Binding a mixed polar and nonpolar site on a Sordariaceae Ecp2 domain protein

The site on this Ecp2 effector protein domain-containing protein from Sordariaceae posed a problem of mixed chemistry. Its strands and loops set nonpolar side chains among acidic and basic ones, so a binder had to cover greasy surface without stranding a charge. Structures and binding effects alike were computed, not measured, and may be mistaken.

Target sequence: MVNLLTLSFAAVALTPLAGAVPTTRDVASAPAPFSFAKWVDDIIAKPEEAATPQQALDAYYAYVNSTSTDNVLPETASKMHKRAMCNTVVGKQAPIPDAVECINYLARLNTQTCEVYRGTNHVSFVVRGNAEMIGVRPDTNGASTICNNVARAGGKIMDACSRADNTVEGEEITPDAAAIAVHIIQRGGY

Starting design, an 84-residue minibinder: DEYPISEEEIETVKKNLRKAIDSGKVDWLEVRYGLAILRAADDEDKDELYERLLELYAKKAETDPEYREEYEMLKAMYEEFSED

Computed backbone of the complex, before any changes:
């Protein structure tokens, strides 16, 4: 909020009345793009230095608000990485703040096992508030991944599927041989 | 680096989808998530299998409301990615 001011246009120096010249120190500054996938990578690489869930949310809101006239993800980048599917279950959007808490939990489990047990198609990995992250397989043969890969899929879902009404629902495949379809969805909505 | 979807998994997914098409007996989780895996892998047969399964679901939806929702979701998935 404070650093990018459309009101003052800090990139433009003004000389109001006293002859003092305000200096714009960030004339080329643009707000840094925010990415939930990047945030997850930060947690995995440096968990003690990574943004907390609230800090990540604040950065997301600041970014979205700074680009609100163009609140659509780039089409070209989306084409190359458009593995995430959005709005795959009607009426089951999750609150973004709760989804961020789910992702933070799974990322910090790091290399612990996240498993879709043999005998079922799906498992709930985490619930926070009214959000849930689940793993799904097309069979009942069992599959396991590391929980930070579930979080990585979650970060991609957030980047592709977050909506202006502060909700998200989507699906992305884990980036490993387990090929677990990760959903972010309303609690109990699967 | 990454942990790519194995070729063994891809072949198993395709085998199961073709069996469903040939028999006309579909399971939504197998269809939806099998196709999602093929799309993630950018498999060369993904569009063929999408089209055959979409046609099968369209036919089932003509007489069974339970399949209508699944057909509409499958159709939306296909249209979203076939334009790219």
């Amino acid at each position: 909020m404070v650093n990018l001011l459309t009101l003052s246009f800090a990139a433009v120096a003004l000389t109001p009345l006293a002859g003092a010249v305000p200096t714009t120190r960030d004339v080329a500054s643009a707000p840094a793009p925010f990415s939930f996938a990047k945030w997850v990578d930060d947690i995995i690489a440096k968990p003690e230095e990574a943004a907390t869930p609230q800090q990540a949310l604040d950065a997301y809101y600041a970014y979205v608000n700074s680009t609100s006239t163009d609140n659509v993800l780039p089409e070209t980048a989306s084409k190359m990485h458009k593995r995430a599917m959005c709005n795959t279950v009607v009426g089951k959007q999750a609150p973004i703040p709760d989804a961020v808490e789910c992702i933070n939990y799974l990322a910090r489990l790091n290399t612990q096992t996240c498993e879709v047990y043999r005998g079922t198609n799906h498992v709930s990995f985490v619930v926070r508030g009214n959000a849930e992250m689940i793993g799904v397989r097309p069979d009942t043969n069992g599959a396991s991944t590391i929980c930070n890969n579930v979080a990585r899929a979650g970060g991609k879902i957030m980047d592709a599927c977050s909506r202006a009404d502060n909700t998200v629902e989507g699906e992305e495949i884990t980036p490993d041989a387990a090929a677990i379809a990760v959903h972010i969805i309303q609690r109990g909505g699967y | 680096d990454e942990y790519p979807i194995s070729e063994e998994e891809i072949e198993t997914v395709k085998k199961n989808l073709r069996k469903a098409i040939d028999s006309g007996k579909v399971d939504w989780l197998e269809v939806r998530y099998g196709l999602a895996i093929l799309r993630a892998a950018d498999d060369e047969d993904k569009d063929e299998l999408y089209e055959r399964l979409l046609e099968l679901y369209a036919k089932k939806a003509e007489t069974d409301p339970e399949y209508r929702e699944e057909y509409e979701m499958l159709k939306a998935m296909y249209e979203e990615f076939s334009e790219d």

The binder's second helix supplied most of the starting interface. Its Y33 lay against target V136, P138, E171, A181 and H183, its R32 formed a salt bridge with target E171, and its I37 and A40 covered nonpolar surface nearby. Toward the N-terminus, binder Y3 met target P175 and binder E9 paired with target R137. Each mutant was compared with the baseline, the best design up to that point. All edits were to the binder.

E70Q made predicted binding stronger and entered the baseline. This fourth-helix position had no lasting contact with the target as either an acid or an amide. Elsewhere, binder R39 gained a hydrogen bond to the backbone of target R83, while binder P4 lost its backbone bond to target A177. Removing a negative charge may have helped indirectly, but the contacts did not explain the gain.

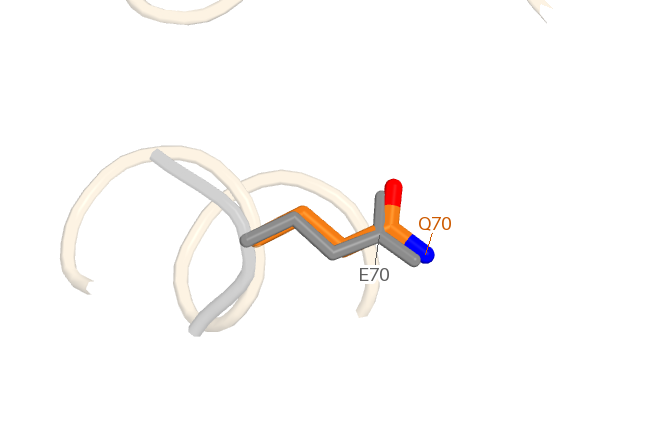
E70Q, with no target residue near enough to draw; in the close-ups the old side chain is gray, the new one orange and target residues blue. These views use one predicted model apiece and draw its polar contacts as dashes; the text goes by what most predictions agree on, which may be fewer bonds.

With Y33R+D42N, predicted binding was far weaker, and the binder could not be placed reliably. Y33 had spread its ring across the target and donated or accepted hydrogen bonds at target H183 and Y190, whereas the loop residue D42 had made no regular contact. Losing the ring was the likelier cause, though this pair could not separate the two edits.

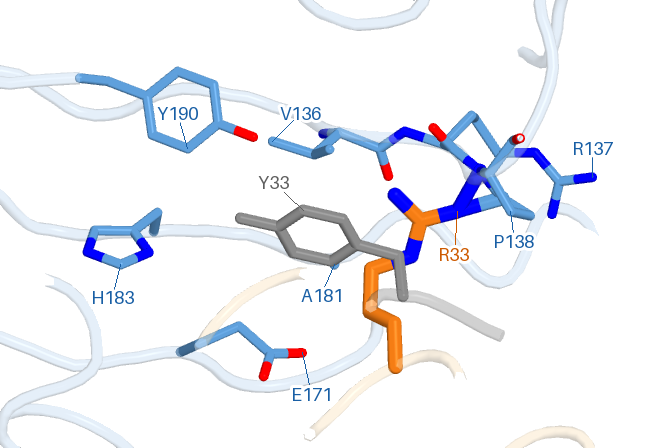
Y33R, shown with target V136, R137, P138, E171, A181, H183 and Y190.

R32A weakened predicted binding sharply and left the binding geometry uncertain. The arginine had reached from the second helix to hydrogen-bond with target T88 and pair with target E171. Alanine has neither the length nor the charge for those jobs, so the acid probably lost its partner.

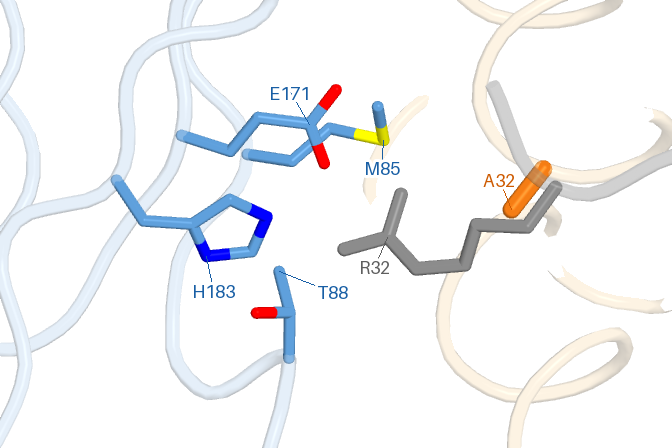
R32A laid onto the earlier design's pose, near target M85, T88, E171 and H183.

Predicted binding was also much weaker for I5L, which gave no dependable model of the complex. In the N-terminal loop, I5 had rested against target A179. Leucine is similarly greasy and equal in size, but branches farther from the backbone. Shape may have mattered to the local packing or the loop's conformation, although that lone contact hardly accounted for so large a loss.

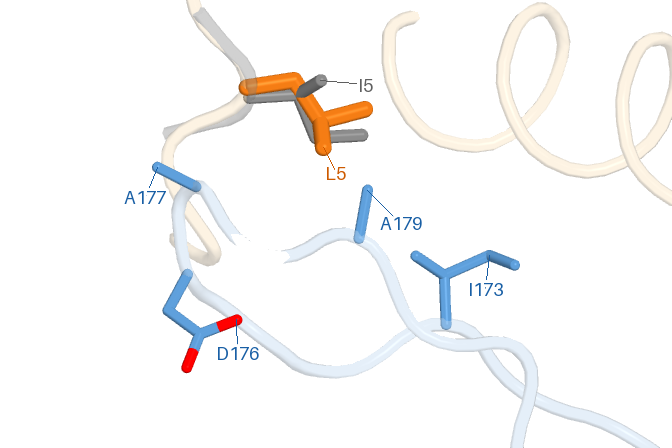
I5L laid onto the earlier design's pose, near target I173, D176, A177 and A179.

Y33R on its own made predicted binding far weaker, again with no trustworthy placement. The earlier loss therefore did not require D42N. Arginine might seem a good match for target E171, but it would exchange a broad aromatic face for a flexible, charged chain beside nonpolar target V136, P138 and A181, with the like-charged target R137 close by.

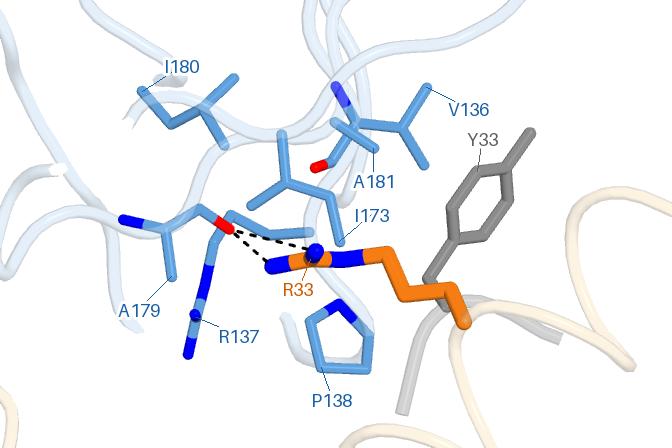
Y33R among target V136, R137, P138, I173, A179, I180 and A181.

L29G+Y33R gave much weaker predicted binding and no settled pose. Glycine removed the leucine that had leaned on target N121, and it also tends to loosen a helix. Since Y33R was already so damaging alone, the mutant showed only that L29G did not rescue it.

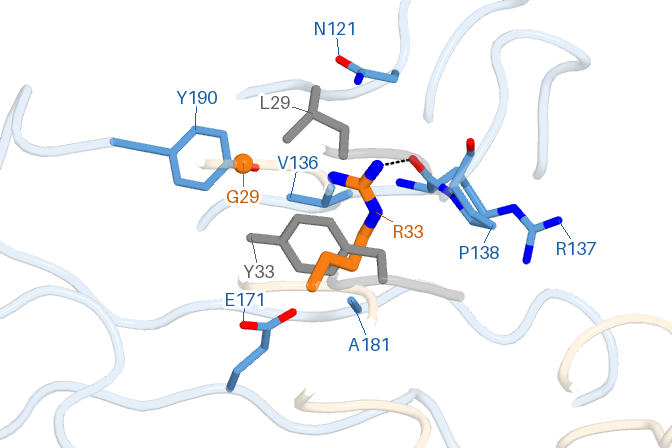
L29G+Y33R, with target N121, V136, R137, P138, E171, A181 and Y190.

For R39Y, predicted binding was weaker by a wide margin, and the binder's position became uncertain. R39, late in the second helix, had lain along target R83 and hydrogen-bonded to the backbone of target K82 and R83. Arginine can offer several donors to backbone carbonyls from the end of a flexible chain, an arrangement that a stiff ring with one hydroxyl probably could not reproduce.

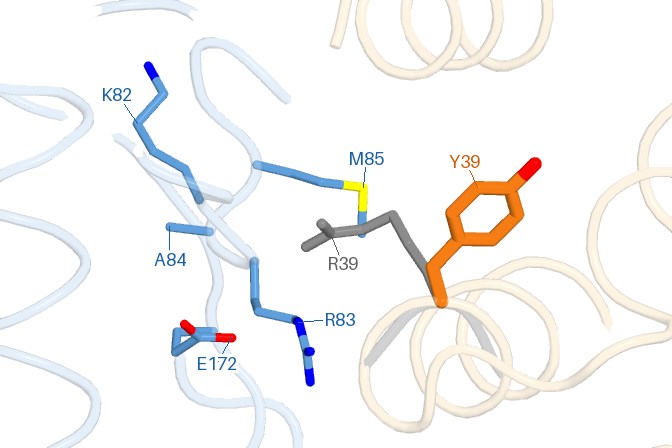
R39Y laid onto the earlier design's pose, beside target K82, R83, A84, M85 and E172.

R32Q led to weaker predicted binding, though the loss was smaller than with alanine. The salt bridge to target E171 and the hydrogen bond to target T88 gave way to glancing contacts with those residues and target H183. The binder shifted, and its Y33 left target V136, H183 and Y190 to hydrogen-bond with target R137 and the backbone of target A179. Together, the two substitutions suggested that a polar side chain preserved something here, but that arginine's charge and reach did more.

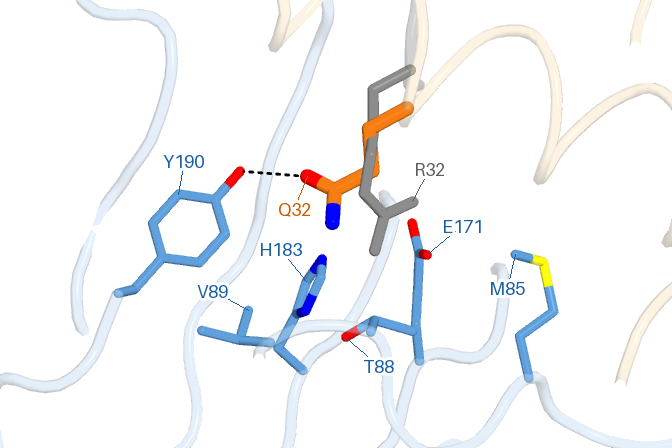
R32Q, with target M85, T88, V89, E171, H183 and Y190.

Under L29Y+E30K, predicted binding became far weaker, and no convincing complex emerged. At the start of the second helix, L29 had touched target N121 and E30 had only grazed target P138. The added bulk, the charge reversal or both could have been responsible.

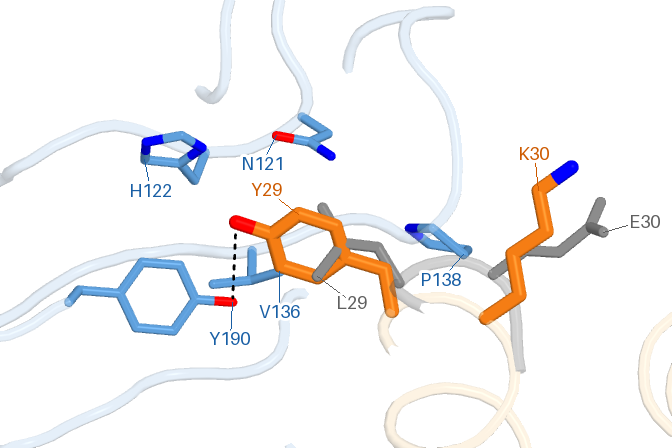
L29Y+E30K, near target N121, H122, V136, P138 and Y190.

E80F strengthened predicted binding and was carried forward. The glutamate, near the end of the fourth helix, had found no stable partner on the target, but phenylalanine settled against target R83 and M85. An aromatic ring suits both methionine and the hydrocarbon stretch of arginine, so the edit plausibly turned an idle position into extra buried surface.

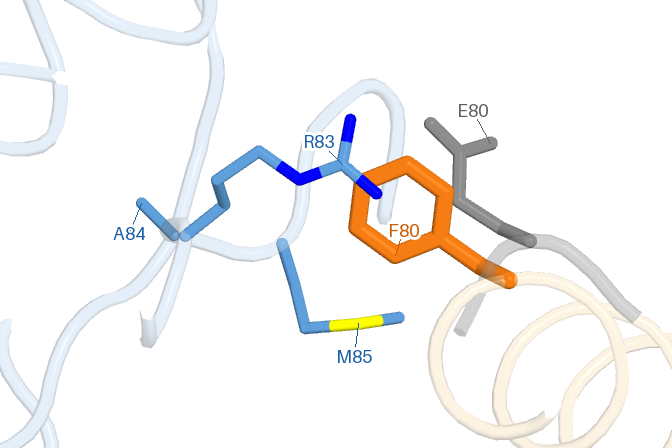
E80F beside target R83, A84 and M85.

D1L produced far weaker predicted binding. Neither residue at the binder's N-terminus held a consistent contact with the target, and the only gains were by binder R32, which hydrogen-bonded to and lay against target T88. The contacts offered no explanation, although a greasy side chain may have been poorly suited to an exposed chain end.

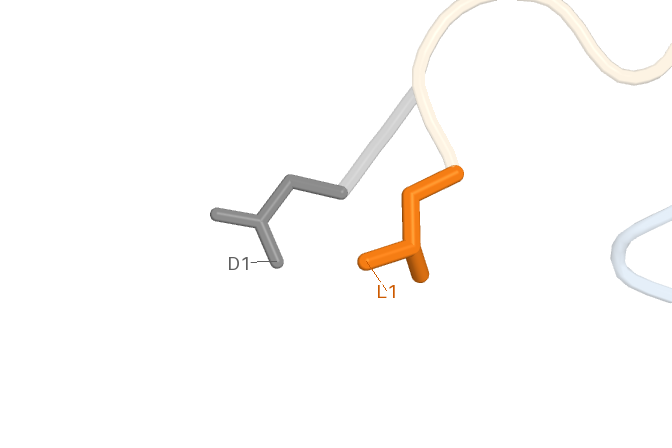
D1L, with the old binder laid onto the new pose and no target residue close enough to draw.

Predicted binding was weaker with E9S+L29F. In the first helix, serine gave up the salt bridge to target R137, along with an unfavorable approach to target D139. Phenylalanine reached target V136, R137, P138 and A181, where leucine had met target N121. The binder moved, with its Y33 losing target V136 and E171 and its I5 losing target A179. The new ring may have competed with Y33 for the same surface, but the lost charge pair was an equally possible cause.

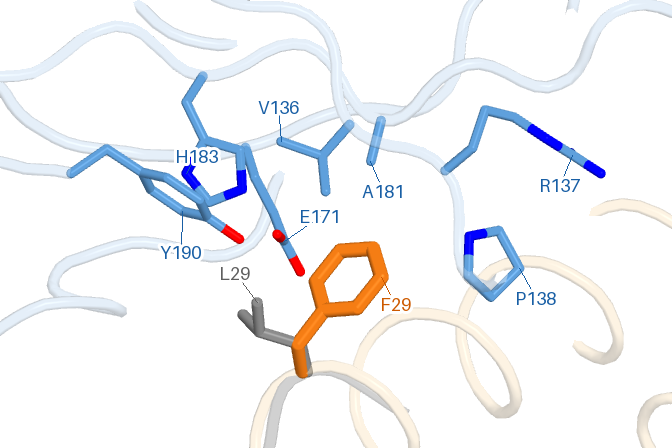
L29F, with the old binder laid onto the new pose, among target V136, R137, P138, E171, A181, H183 and Y190.

M73Q+F81W yielded stronger predicted binding, and both fourth-helix edits joined the baseline. Glutamine only brushed target T88, as methionine had. Tryptophan made lighter contact with target M85 than phenylalanine had, and binder Y33 no longer pressed against target E171. These changes did not account for the improvement, and neither edit could be credited separately.

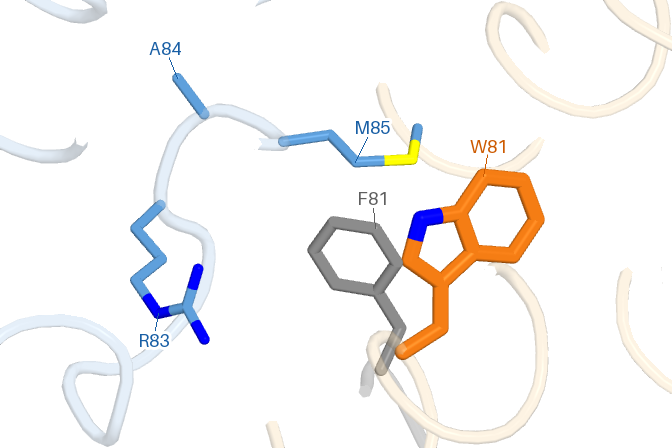
F81W next to target R83, A84 and M85.

A76E+F80E left predicted binding much weaker. Position 76 stayed clear of the target. At position 80, a ring that had covered target R83, A84 and M85 became a glutamate that merely skimmed target M85 and C86. Binder Y3 and P4 picked up contacts with target I173, T174 and D176, evidently without compensating. The result agreed with the earlier gain from E80F, though the extra acid at 76 may have contributed.

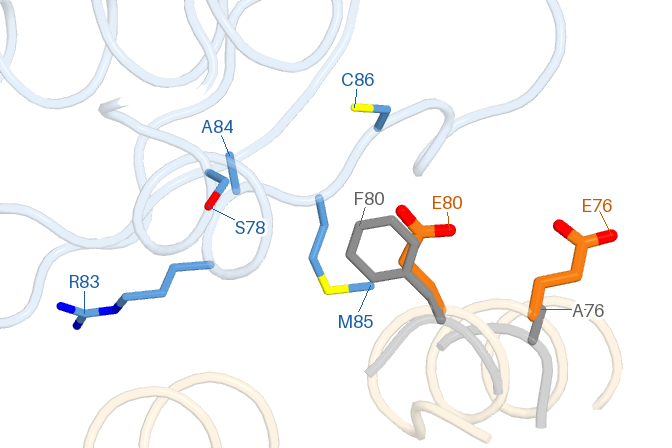
A76E+F80E, with target S78, R83, A84, M85 and C86.

P4A made predicted binding far weaker. Proline had sat lightly against target P175, D176 and A177, alanine still skirted the last two, and binder Y3 gained contact with target I173. Such modest differences did not explain the loss. Proline restricts the backbone, so it may have served mainly to hold the N-terminal loop in shape.

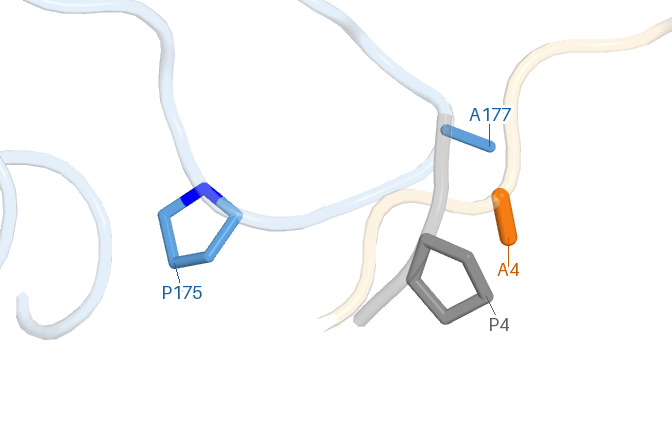
P4A near target P175 and A177.

With A36L, predicted binding was much weaker. Alanine, midway along the second helix, had scarcely reached target E171 and I173, while leucine pressed against target M85, E171, E172 and I173. The binder shifted, its Y33 moving from target V136 toward R137 and its I5 leaving target A179. More contact at position 36 did not mean a better fit, perhaps because this baseline had too little room for the larger side chain.

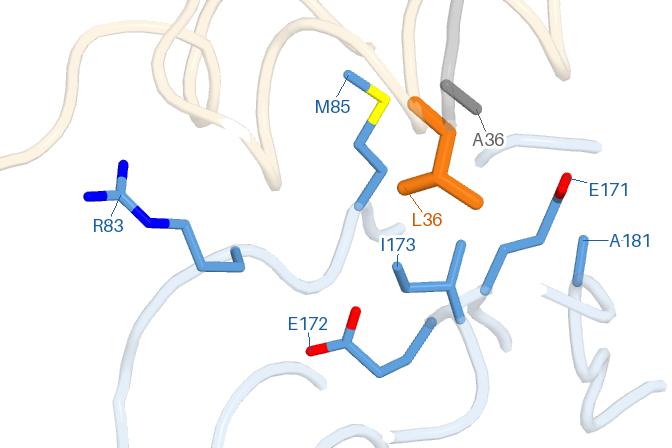
A36L among target R83, M85, E171, E172, I173 and A181.

N16D weakened predicted binding greatly and left the pose unresolved. This first-helix asparagine had no persistent contact with the target, so no lost interaction explained the result. A new negative charge might have disturbed the binder's own helical packing.

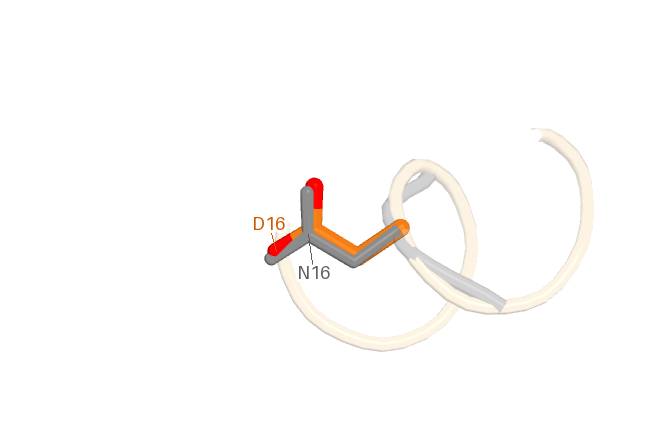
N16D laid onto the earlier design's pose, with no target residue near enough to draw.

A36L+M77T made predicted binding stronger and became the baseline. Leucine now lay against target A84, M85, E171 and I173, while threonine in the fourth helix kept only a faint contact with target M85, which the methionine had pressed against. The pose shifted. Binder Y3 gained a hydrogen bond to target K156 and contacts with target I173 and T174, binder E9 moved away from target D139, and binder I5 and L29 left target A179 and N121. Because A36L alone had hurt the same baseline, shortening residue 77 probably made room for leucine around target M85. M77T was never tried alone, so its value without leucine remained unknown.

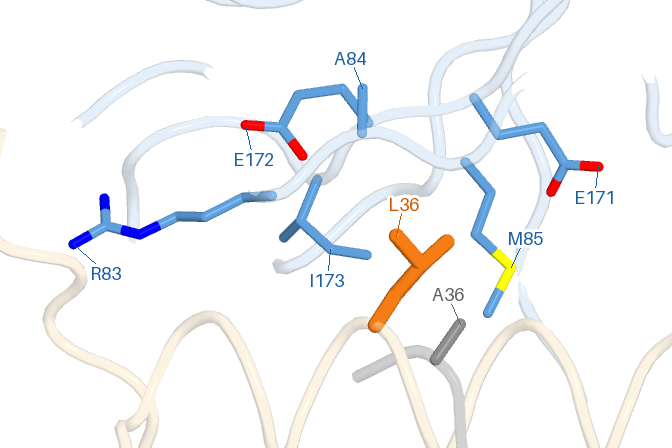
A36L, with target R83, A84, M85, E171, E172 and I173.

That mutant was the best design overall, carrying A36L+E70Q+M73Q+M77T+E80F+F81W. Its predicted binding was far stronger than that of the starting design, and its interface was modelled with confidence.

Final design: DEYPISEEEIETVKKNLRKAIDSGKVDWLEVRYGLLILRAADDEDKDELYERLLELYAKKAETDPEYREQYEQLKATYEFWSED

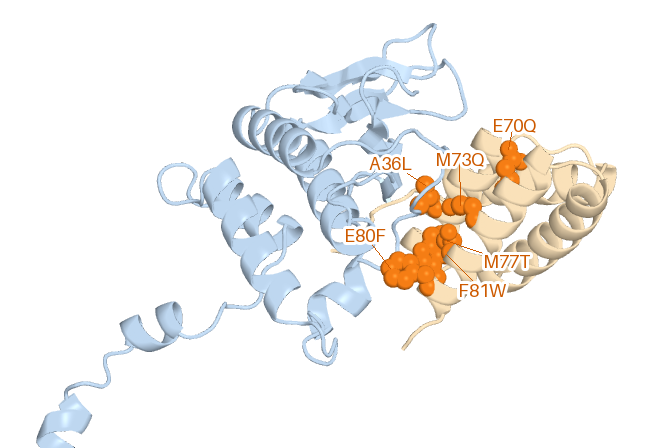
The whole final complex, with the target in pale blue, the binder in pale orange and the side chains that differ from the start as orange spheres.

The predictions favored an interface built on the binder's second helix. Position 33 called for tyrosine over arginine, with a ring to cover target P138, I173 and A181 and a hydroxyl for hydrogen bonding. Position 32 called for arginine to pair with target E171, and position 39 for arginine to reach the backbone around target K82. Leucine at 36 bridged target M85 and I173, but was favored only with the smaller threonine at 77.

The fourth helix was best served by an aromatic residue at 80, which in the final model lay against target K82 and A160. Beside it, binder W81 covered target R83, A84 and M85, and binder Q73 hydrogen-bonded to the backbone of target C86, though their separate contributions were untested. At the other edge, the predictions favored keeping D1, P4 and I5. In the final model, binder D1 and Y3 both engaged target K156, and binder E9 kept its salt bridge with target R137.

The changes to avoid, on these predictions, were replacing the arginines or the central tyrosine, adding bulk near target M85 without making room, and putting acids at 16 or at 76 and 80 together. Larger rings at 29 were also doubtful, having been tried only in pairs that weakened predicted binding. Even positions with little target contact could not be assumed free to vary.